# Side-chain swaps in a minibinder against a glutaredoxin family protein

Our target was a glutaredoxin family protein from Bacillaceae.

Here is its sequence: MKAKEIIVYVSNDCQESRKIMNFLEQLDVMYEKRNISENKAYLTELQRRNIYSTPVVIIDENIILGFQKNKITNLLHYGMLDKNEMG

And here is the starting minibinder: SKAIIRQMEKHRGDAAEVVELGDYDPEDLEDFLATLTQIVYAYAQVNAKAARKMLKKARKAAKEGVSPEELIALIDEIIRMAEAN

Predicted complex (target, then binder):
């Protein structure tokens, strides 16, 4: 089984960003944090993808705008099942 | 411009799914509004006049709170305003 690749774009002084980080950390989910307030190259990455808000959660190839708890949870569970099913 | 409207449409779809499933709490609705507001701020760089009207509606909704139906209606209204310009 392969671990999912999870990237979270966040910004300072953003409640939604804090909610996402807290949620993932409470679930013991490993993720790569990219803070656009600390490194403007991350903001450029989002803009090149035509993404205009933070936070953004990317789970493998799925892009989630803002803190959508149910969608994140479903992608974590559904993707694990897909990987097991395929092989 | 068109990319921003498509992002509004993606957001509308995500919100509609959550409302239809009935699996949400008041914080989920607030989070959808916060994300919508950021997308509208991005739209302001395309059309500041229209964006000011959109932001006024979004800020009012954030202060008063919205029902799930009101959230969907607000997103639809903002998309229509964006498409009209």
């Amino acid at each position: 089984m392969k671990a999912k690749e999870i990237i979270v774009y966040v910004s300072n002084d953003c409640q939604e960003s804090r909610k996402i980080m807290n949620f993932l950390e409470q679930l013991d989910v490993m993720y790569e944090k990219r803070n656009i307030s600390e490194n403007k190259a991350y903001l450029t990455e989002l803009q090149r993808r035509n993404i205009y808000s933070t936070p953004v959660v990317i789970i493998d190839e799925n892009i989630i705008l803002g803190f959508q708890k149910n969608k994140i949870t479903n992608l974590l569970h559904y993707g694990m099942l897909d990987k097991n099913e395929m092989g | 411009s068109k990319a921003i409207i498509r992002q509004m449409e993606k957001h509308r779809g995500d919100a509609a799914e959550v409302v239809e499933l009935g699996d949400y709490d008041p914080e989920d609705l607030e989070d959808f509004l916060a994300t919508l507001t950021q997308i509208v701020y991005a739209y302001a760089q395309v059309n500041a006049k229209a964006a000011r009207k959109m932001l006024k509606k979004a800020r009012k909704a954030a202060k008063e709170g919205v029902s799930p139906e009101e959230l969907i209606a607000l997103i639809d209204e903002i998309i229509r305003m964006a498409e009209a310009n």

Every structure and binding outcome I describe came from computation, and none was measured.

## Asp23Asn+Gln38Asn

Let's begin with Asp23Asn+Gln38Asn, which was predicted to bind far more tightly than the start. In the binder's loop, Asn23 kept the backbone hydrogen bond to target Asn70 but lost the side-chain one. On binder helix 2, the shorter Asn38 gave up packing against target Ser53, still bonded to the backbone of target Thr54, and added a hydrogen bond to target Glu16. That bridge may explain the gain, though neither swap was tested alone. This mutant became the parent, the design on which further swaps were made.

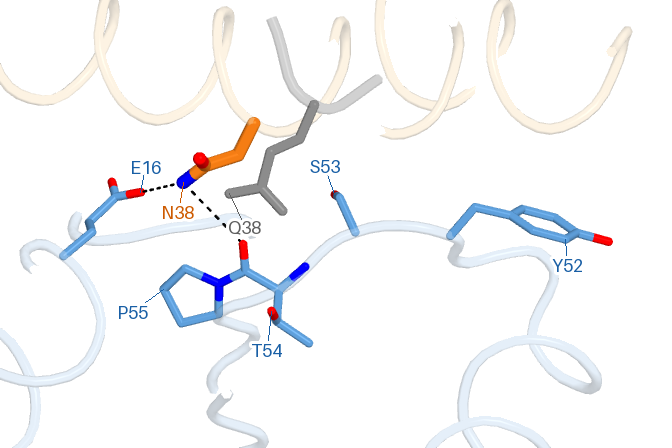
Gln38Asn, with the old side chain gray, the new one orange, and target Glu16, Tyr52, Ser53, Thr54 and Pro55 blue. Each close-up shows one of several predicted models, with close polar atoms joined by dashes; the discussion ignores those that don't recur across predictions.

## Gln7Ile+Asn38Leu

Gln7Ile+Asn38Leu was predicted to bind far worse, with no reliable placement on the target. In the parent, Gln7 on helix 1 lay against target Ile51 and Leu65 and hydrogen-bonded to target Ser53 and the Tyr52 backbone. Hydrocarbon side chains can replace neither those bonds nor the ones from binder Asn38, which was probably the trouble. The parent stayed.

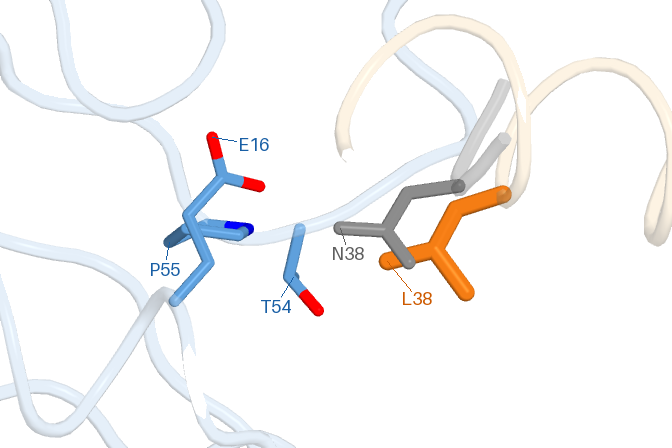
Asn38Leu laid onto the parent's pose, by target Glu16, Thr54 and Pro55.

## Gln7Glu+Leu21Gln

For Gln7Glu+Leu21Gln, predicted binding was much weaker, and the mutant was dropped. Binder Glu7 added a hydrogen bond to the target's Ser53 backbone but stopped packing against its Ile51, while binder position 21 had no lasting contact either way. Elsewhere, the binder's Thr35 backbone bonded to target Glu16, and binder Ala3 left target Asn50. Such modest exchanges don't explain so large a loss.

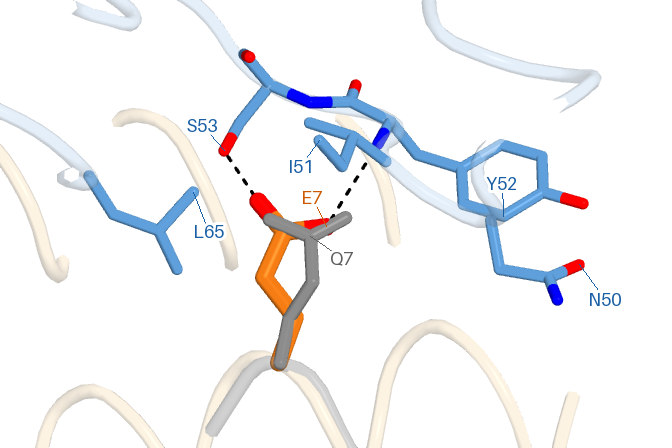
Gln7Glu among target Asn50, Ile51, Tyr52, Ser53 and Leu65.

## Gln7Tyr+Asp14Leu+Asp31Trp+Ile39Leu

Next came Gln7Tyr+Asp14Leu+Asp31Trp+Ile39Leu, predicted to be strongly deleterious and not kept. Its pose was uncertain, so consider what the parent had. Binder Asp14 hydrogen-bonded to target Gln68 and formed a salt bridge with target Lys71, binder Asp31 paired with target Lys19, and binder Ile39 grazed target Ser53 and Leu65. Removing the lysines' acidic partners may have hurt, as may a bulky ring at binder position 7.

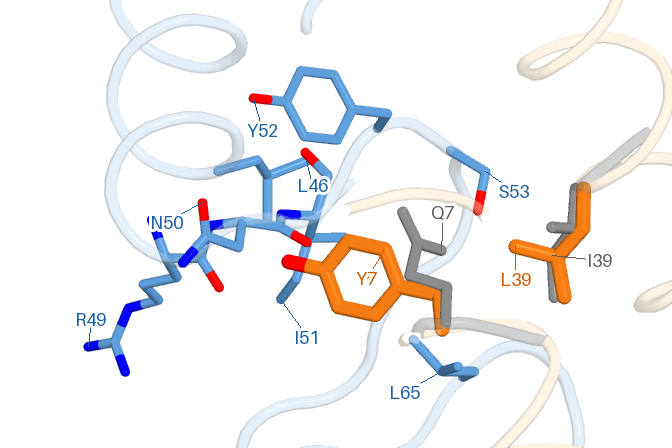
Gln7Tyr+Ile39Leu overlaid on the parent's pose, near target Ile51, Tyr52, Ser53 and Leu65.

## Gln7Glu+Lys57Leu

Gln7Glu+Lys57Leu was predicted to bind better and became the parent. This time binder Glu7 gained the bond to the target's Ser53 backbone while keeping all of glutamine's contacts, and binder Ala42 also settled against that serine. Position 57, on binder helix 3, made no stable contact before or after. A carboxylate is a good acceptor for backbone amides, but notice that the same swap had now appeared in opposite outcomes. We can't credit it alone.

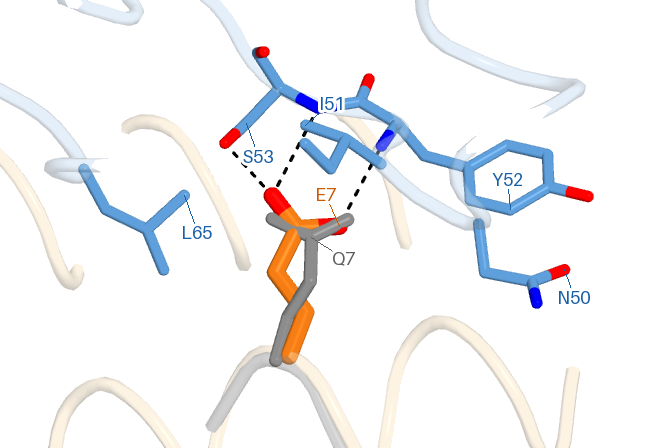
Gln7Glu beside target Asn50, Ile51, Tyr52, Ser53 and Leu65.

## Ala15Leu+Ala34Ser

Ala15Leu+Ala34Ser was predicted to bind far more weakly, gave no dependable pose, and was discarded. Binder Ala15, on helix 1, had made no regular contact, and binder Ala34, on helix 2, had only brushed target Glu16. The contacts offer no explanation, though a larger side chain might have disturbed the binder's own packing.

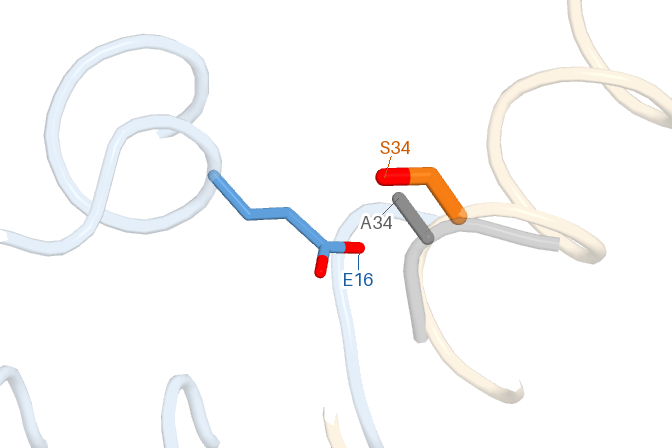
Ala34Ser next to target Glu16.

## Glu7Gln+Glu20Ser+Asp31Ser+Ala34Asn

Glu7Gln+Glu20Ser+Asp31Ser+Ala34Asn was predicted to bind worse, so the parent stood. Binder Gln7 lost the bond to the target's Ser53 backbone, and binder position 20 stayed out of steady contact. Binder Ser31 traded its salt bridge for hydrogen bonds to target Glu16 and Lys19 and packing on target Phe67. Binder Asn34 also bonded to Glu16.

Now look at the price: binder Thr35 and Asn38 both let go of that glutamate, and binder Ala42 left target Ser53. Perhaps the new donors merely displaced the old. Fresh salt bridges from binder Asp25 and Glu27 to target Lys69 apparently did not compensate.

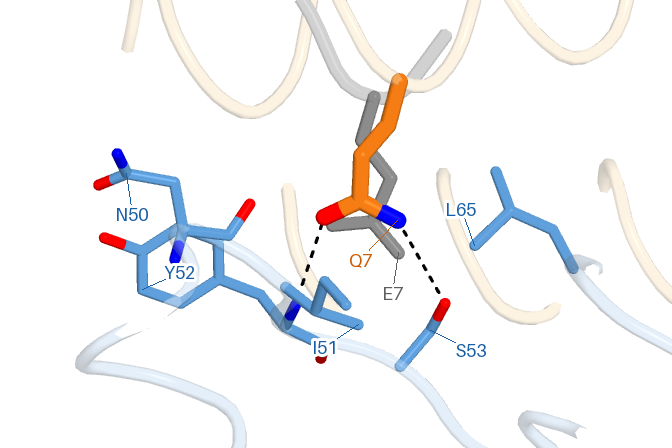
Glu7Gln with target Asn50, Ile51, Tyr52, Ser53 and Leu65.

## Glu17Arg+Phe32Asp

With Glu17Arg+Phe32Asp, the prediction was far weaker binding, and neither swap was kept. The mutant could not be placed with confidence. Binder Glu17 had lacked a steady partner, but binder Phe32 had rested against target Gln68. A small, charged aspartate offers little of that packing surface, which is one plausible cause; the charge reversal at 17 is another.

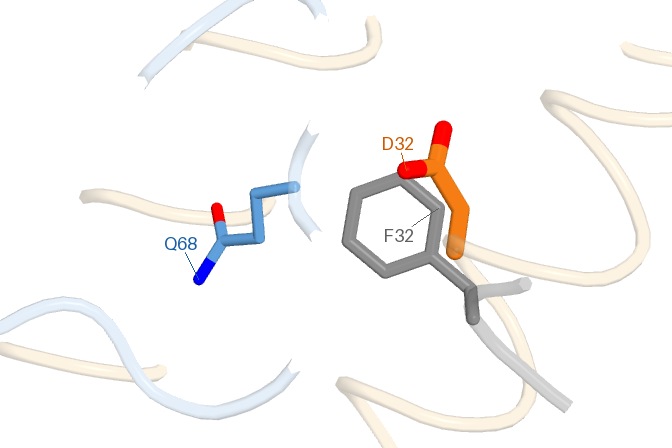
Phe32Asp next to target Gln68.

## Asn23Gly+Asn38Arg

Asn23Gly+Asn38Arg was predicted to be highly deleterious and was set aside, its pose unresolved. Binder Asn23 had held target Asn70 through its backbone, which glycine could still do, although with a floppier loop. Arginine at binder position 38 was probably too long for the space that asparagine had bridged between target Glu16 and Thr54.

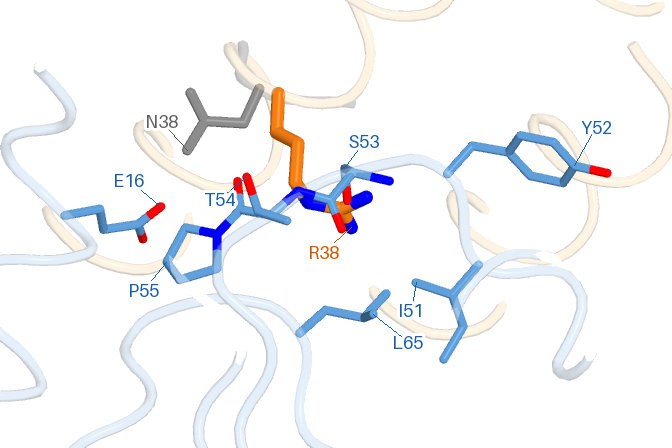
Asn38Arg laid onto the parent's pose, near target Glu16, Ser53, Thr54 and Pro55.

## Glu7Asn+Asp31Leu+Phe32Arg+Thr35Ser

Glu7Asn+Asp31Leu+Phe32Arg+Thr35Ser was predicted to bind much worse and went no further. No trustworthy complex emerged. The swaps shortened binder residue 7, removed the charge facing target Lys19, and replaced the ring against target Gln68. Binder Thr35 had hydrogen-bonded to target Glu16 while nestling against target Leu65 and Gly66, and serine keeps the hydroxyl but lacks the methyl. Any of these could have mattered.

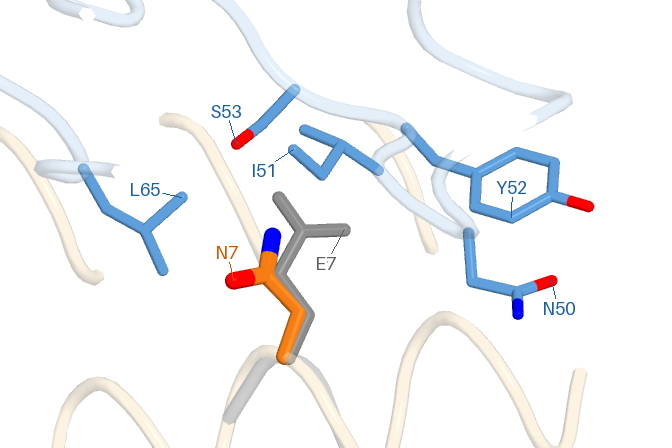
Glu7Asn superimposed on the parent's pose, near target Ile51, Tyr52, Ser53 and Leu65.

## Glu7Phe+Ala42Ile

Far weaker binding was predicted for Glu7Phe+Ala42Ile, leaving the parent in place. Both binder positions had met the target loop at Tyr52 and Ser53, Glu7 through hydrogen bonds and Ala42 through close packing. The mutant had no convincing pose, but I suspect that larger hydrophobic groups crowded this loop and left its polar atoms unsatisfied.

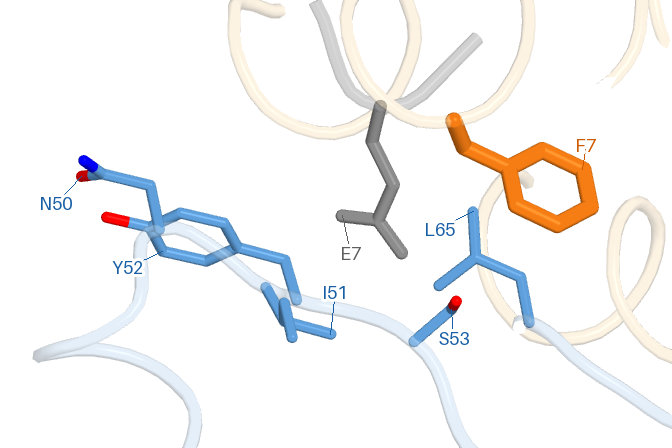
Glu7Phe laid onto the parent's pose, by target Ile51, Tyr52, Ser53 and Leu65.

## Glu17Gln+Phe32Tyr

Glu17Gln+Phe32Tyr was predicted to bind far worse and was dropped, with no clear docking position. These were mild swaps: a hydroxyl added to the binder ring against target Gln68, and a charge removed from a binder residue without steady contact. This pair of positions had now fared badly twice. The ring's surroundings may dislike polarity, or the charge may matter, and we can't separate the two.

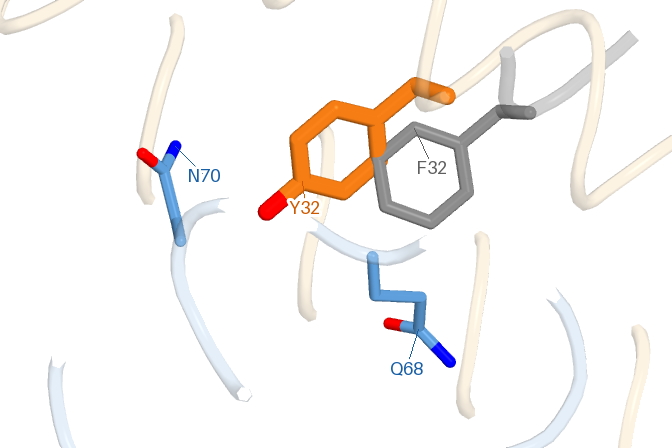
Phe32Tyr near target Gln68 and Asn70.

## Ile4Val+Asp28Asn+Thr35Ser+Ala42Thr

Ile4Val+Asp28Asn+Thr35Ser+Ala42Thr was predicted to be severely deleterious and was not carried forward. Its placement was unreliable. In the parent, Ile4 and Ala42 both leaned on target Tyr52, while binder Asp28 only skimmed target Lys69 and Asn70. Trimming binder positions 4 and 35 while enlarging 42 could have spoiled a close fit.

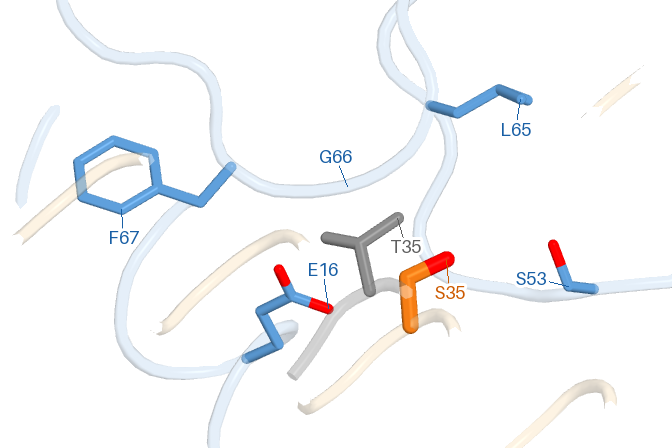
Thr35Ser overlaid on the parent's pose, near target Glu16, Leu65, Gly66 and Phe67.

## His11Leu+Val18Met+Leu21Gln+Lys56Arg

His11Leu+Val18Met+Leu21Gln+Lys56Arg was predicted to bind more tightly, and it became the parent. Along binder helix 1, Leu11 kept a faint touch on target Gln68 but not Leu65, while Met18 and Gln21 newly grazed target Asn70 and Asn74, respectively. Position 56 on binder helix 3 remained without a partner.

Meanwhile, binder Ala3 left target Asn50, binder Ile4 left target Tyr52, and binder Glu7 lost its bond to the target's Ser53 backbone. So the contacts don't account for the gain. We did learn that Leu21Gln, part of an earlier loss, could be tolerated.

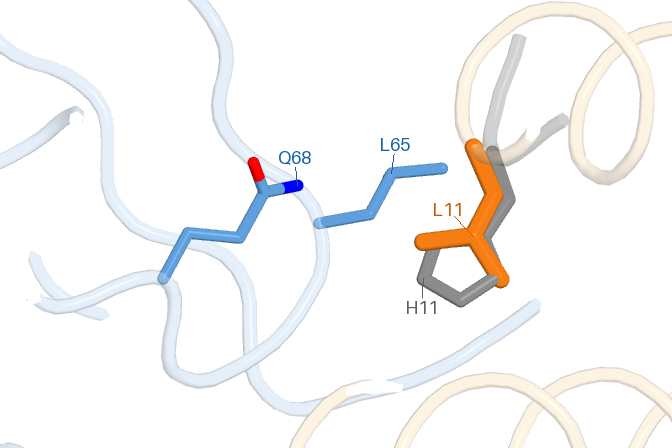
His11Leu beside target Leu65 and Gln68.

## Asp25Ser+Ala34Ser

Asp25Ser+Ala34Ser was predicted to be roughly neutral, and the parent was retained. Binder loop residue 25 lost a glancing contact with target Lys69, and binder Ser34 brushed target Glu16 just as alanine had. Think back to Ala15Leu+Ala34Ser: suspicion now fell on the leucine, although the parent had changed since then.

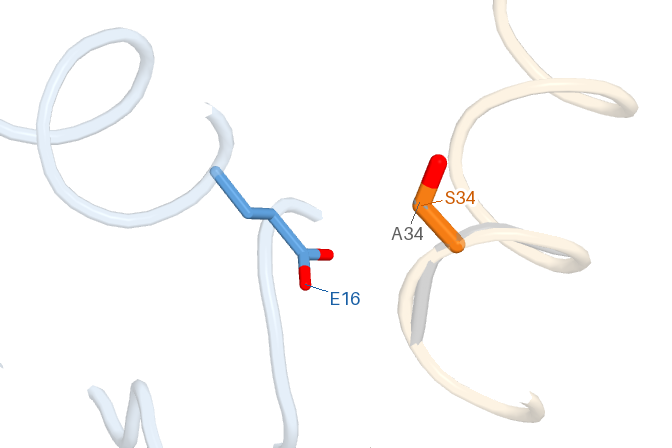
Ala34Ser beside target Glu16.

## Asp31Ser+Thr35Tyr

Asp31Ser+Thr35Tyr was predicted to bind much more weakly and was discarded. Binder Tyr35 spread across target Ser53, Thr54, Leu65 and Gly66 but lacked threonine's hydrogen bond to target Glu16. Binder Ser31 picked up that glutamate and touched target Phe67, giving up the salt bridge to target Lys19. Despite some gains elsewhere, binder Glu7, Asn23 and Glu27 lost their links to target Ser53, Asn70 and Lys19, respectively. More packing seems to have been a poor trade for the polar network.

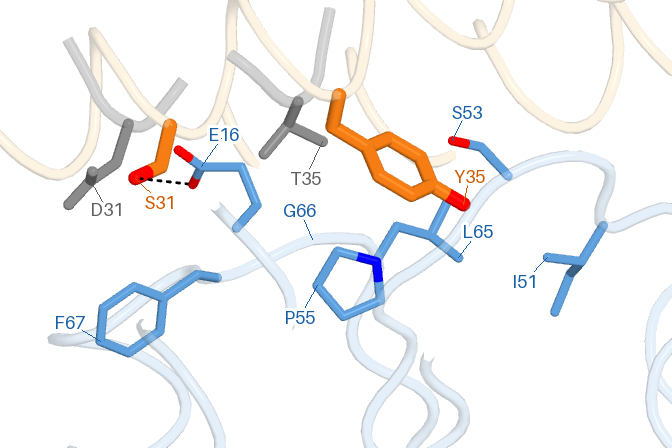
Asp31Ser+Thr35Tyr with target Glu16, Ser53, Leu65, Gly66 and Phe67.

## Glu7Asp+Asp14Gly

For Glu7Asp+Asp14Gly, the predicted effect was strongly deleterious, so the parent stayed. Binder Asp7 still lay against target Leu65 but no longer bonded to target Tyr52 or Ser53, presumably for lack of reach. Binder Gly14 lost the hydrogen bond to target Gln68 and the salt bridge to target Lys71, and glycine also tends to destabilize helices. Nearby, binder Lys10 released the target's Ile63 backbone.

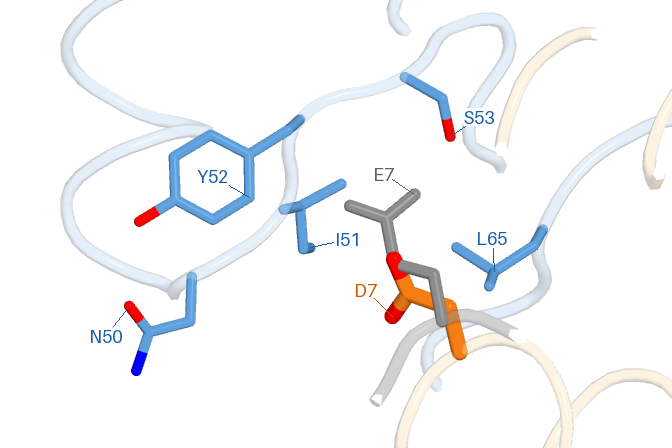
Glu7Asp among target Asn50, Ile51, Tyr52, Ser53 and Leu65.

## Asp14Gln+Met18His

Asp14Gln+Met18His was predicted to bind far worse and was not kept. Binder Gln14 still bonded to target Gln68 and reached the backbone of target Ile63 and Leu65, but the salt bridge was gone. Binder His18 lost methionine's light touch on target Asn70. The pose shifted, with binder Lys10 leaving target Ile63 and binder Glu7 leaving target Leu65. The longer, neutral glutamine may have competed with that lysine for the target's strand.

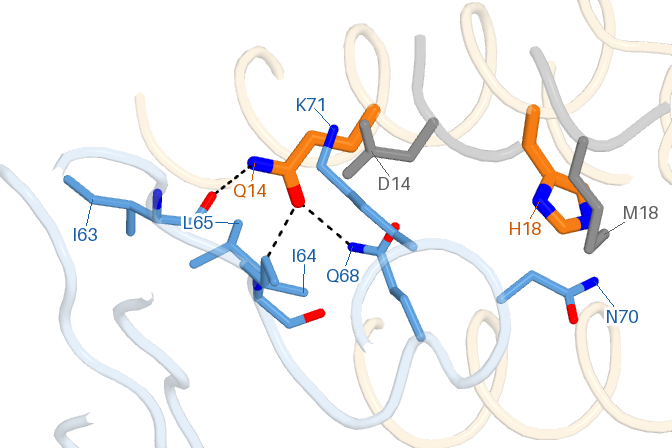
Asp14Gln+Met18His near target Ile63, Leu65, Gln68, Asn70 and Lys71.

## Arg6Lys+Asp25Asn+Asp28Leu+Ile39Val

Arg6Lys+Asp25Asn+Asp28Leu+Ile39Val was predicted to bind much worse, lacked a credible pose, and was dropped. These binder residues had made only marginal contacts: Arg6 with target Asn50, both aspartates with target Lys69, and Ile39 with target Ser53 and Leu65. Losing negative charge near a lysine might have contributed, but the contacts leave the size of the loss unexplained.

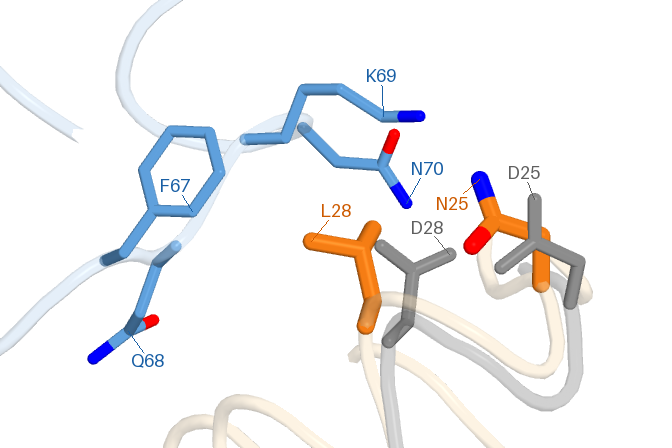
Asp25Asn+Asp28Leu laid onto the parent's pose, by target Phe67, Gln68, Lys69 and Asn70.

## The swaps carried forward

That brings us to the best design, which carried Gln7Glu+His11Leu+Val18Met+Leu21Gln+Asp23Asn+Gln38Asn+Lys56Arg+Lys57Leu. It was predicted to bind far better than the start, with a confidently modelled interface.

Here is its sequence: SKAIIREMEKLRGDAAEMVEQGNYDPEDLEDFLATLTNIVYAYAQVNAKAARKMLRLARKAAKEGVSPEELIALIDEIIRMAEAN

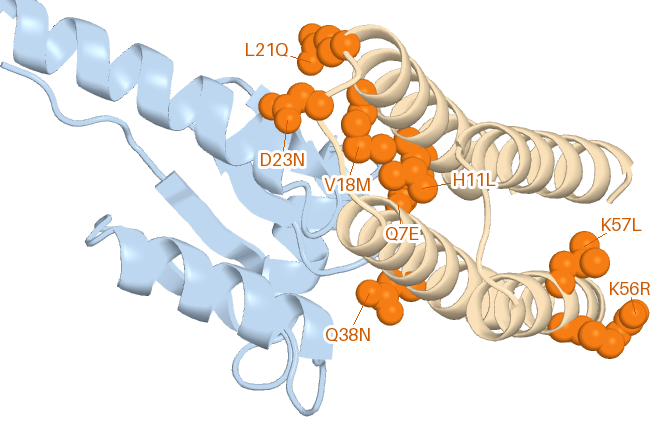
The whole final complex, with the target pale blue, the binder pale orange, and side chains that differ from the start as orange spheres.

So what did this target want? Since swaps always came in groups, these are inferences. On binder helix 1, the predictions favored glutamate at 7, with glutamine also workable: a polar side chain long enough to bond with target Tyr52 and Ser53. They favored keeping binder Lys10 against the target's Ile63 and Leu65 strand, and acids at binder positions 14 and 17 facing target Lys71. In the loop, binder Asn23 held target Asn70 through its backbone.

On binder helix 2, the predictions favored acids at 27 and 31 facing target Lys19, phenylalanine at 32 against target Gln68, and the compact donors Thr35 and Asn38 around target Glu16. A small alanine at binder position 42 fitted against target Tyr52 and Ser53.

They disfavored mutants with hydrophobic or shortened side chains at binder position 7, polar replacements at 32, extra bulk at 35, 38 or 42, or no acid at 14 or 31. Above all, they favored preserving a close-fitting polar network, with acidic partners for the target's lysines.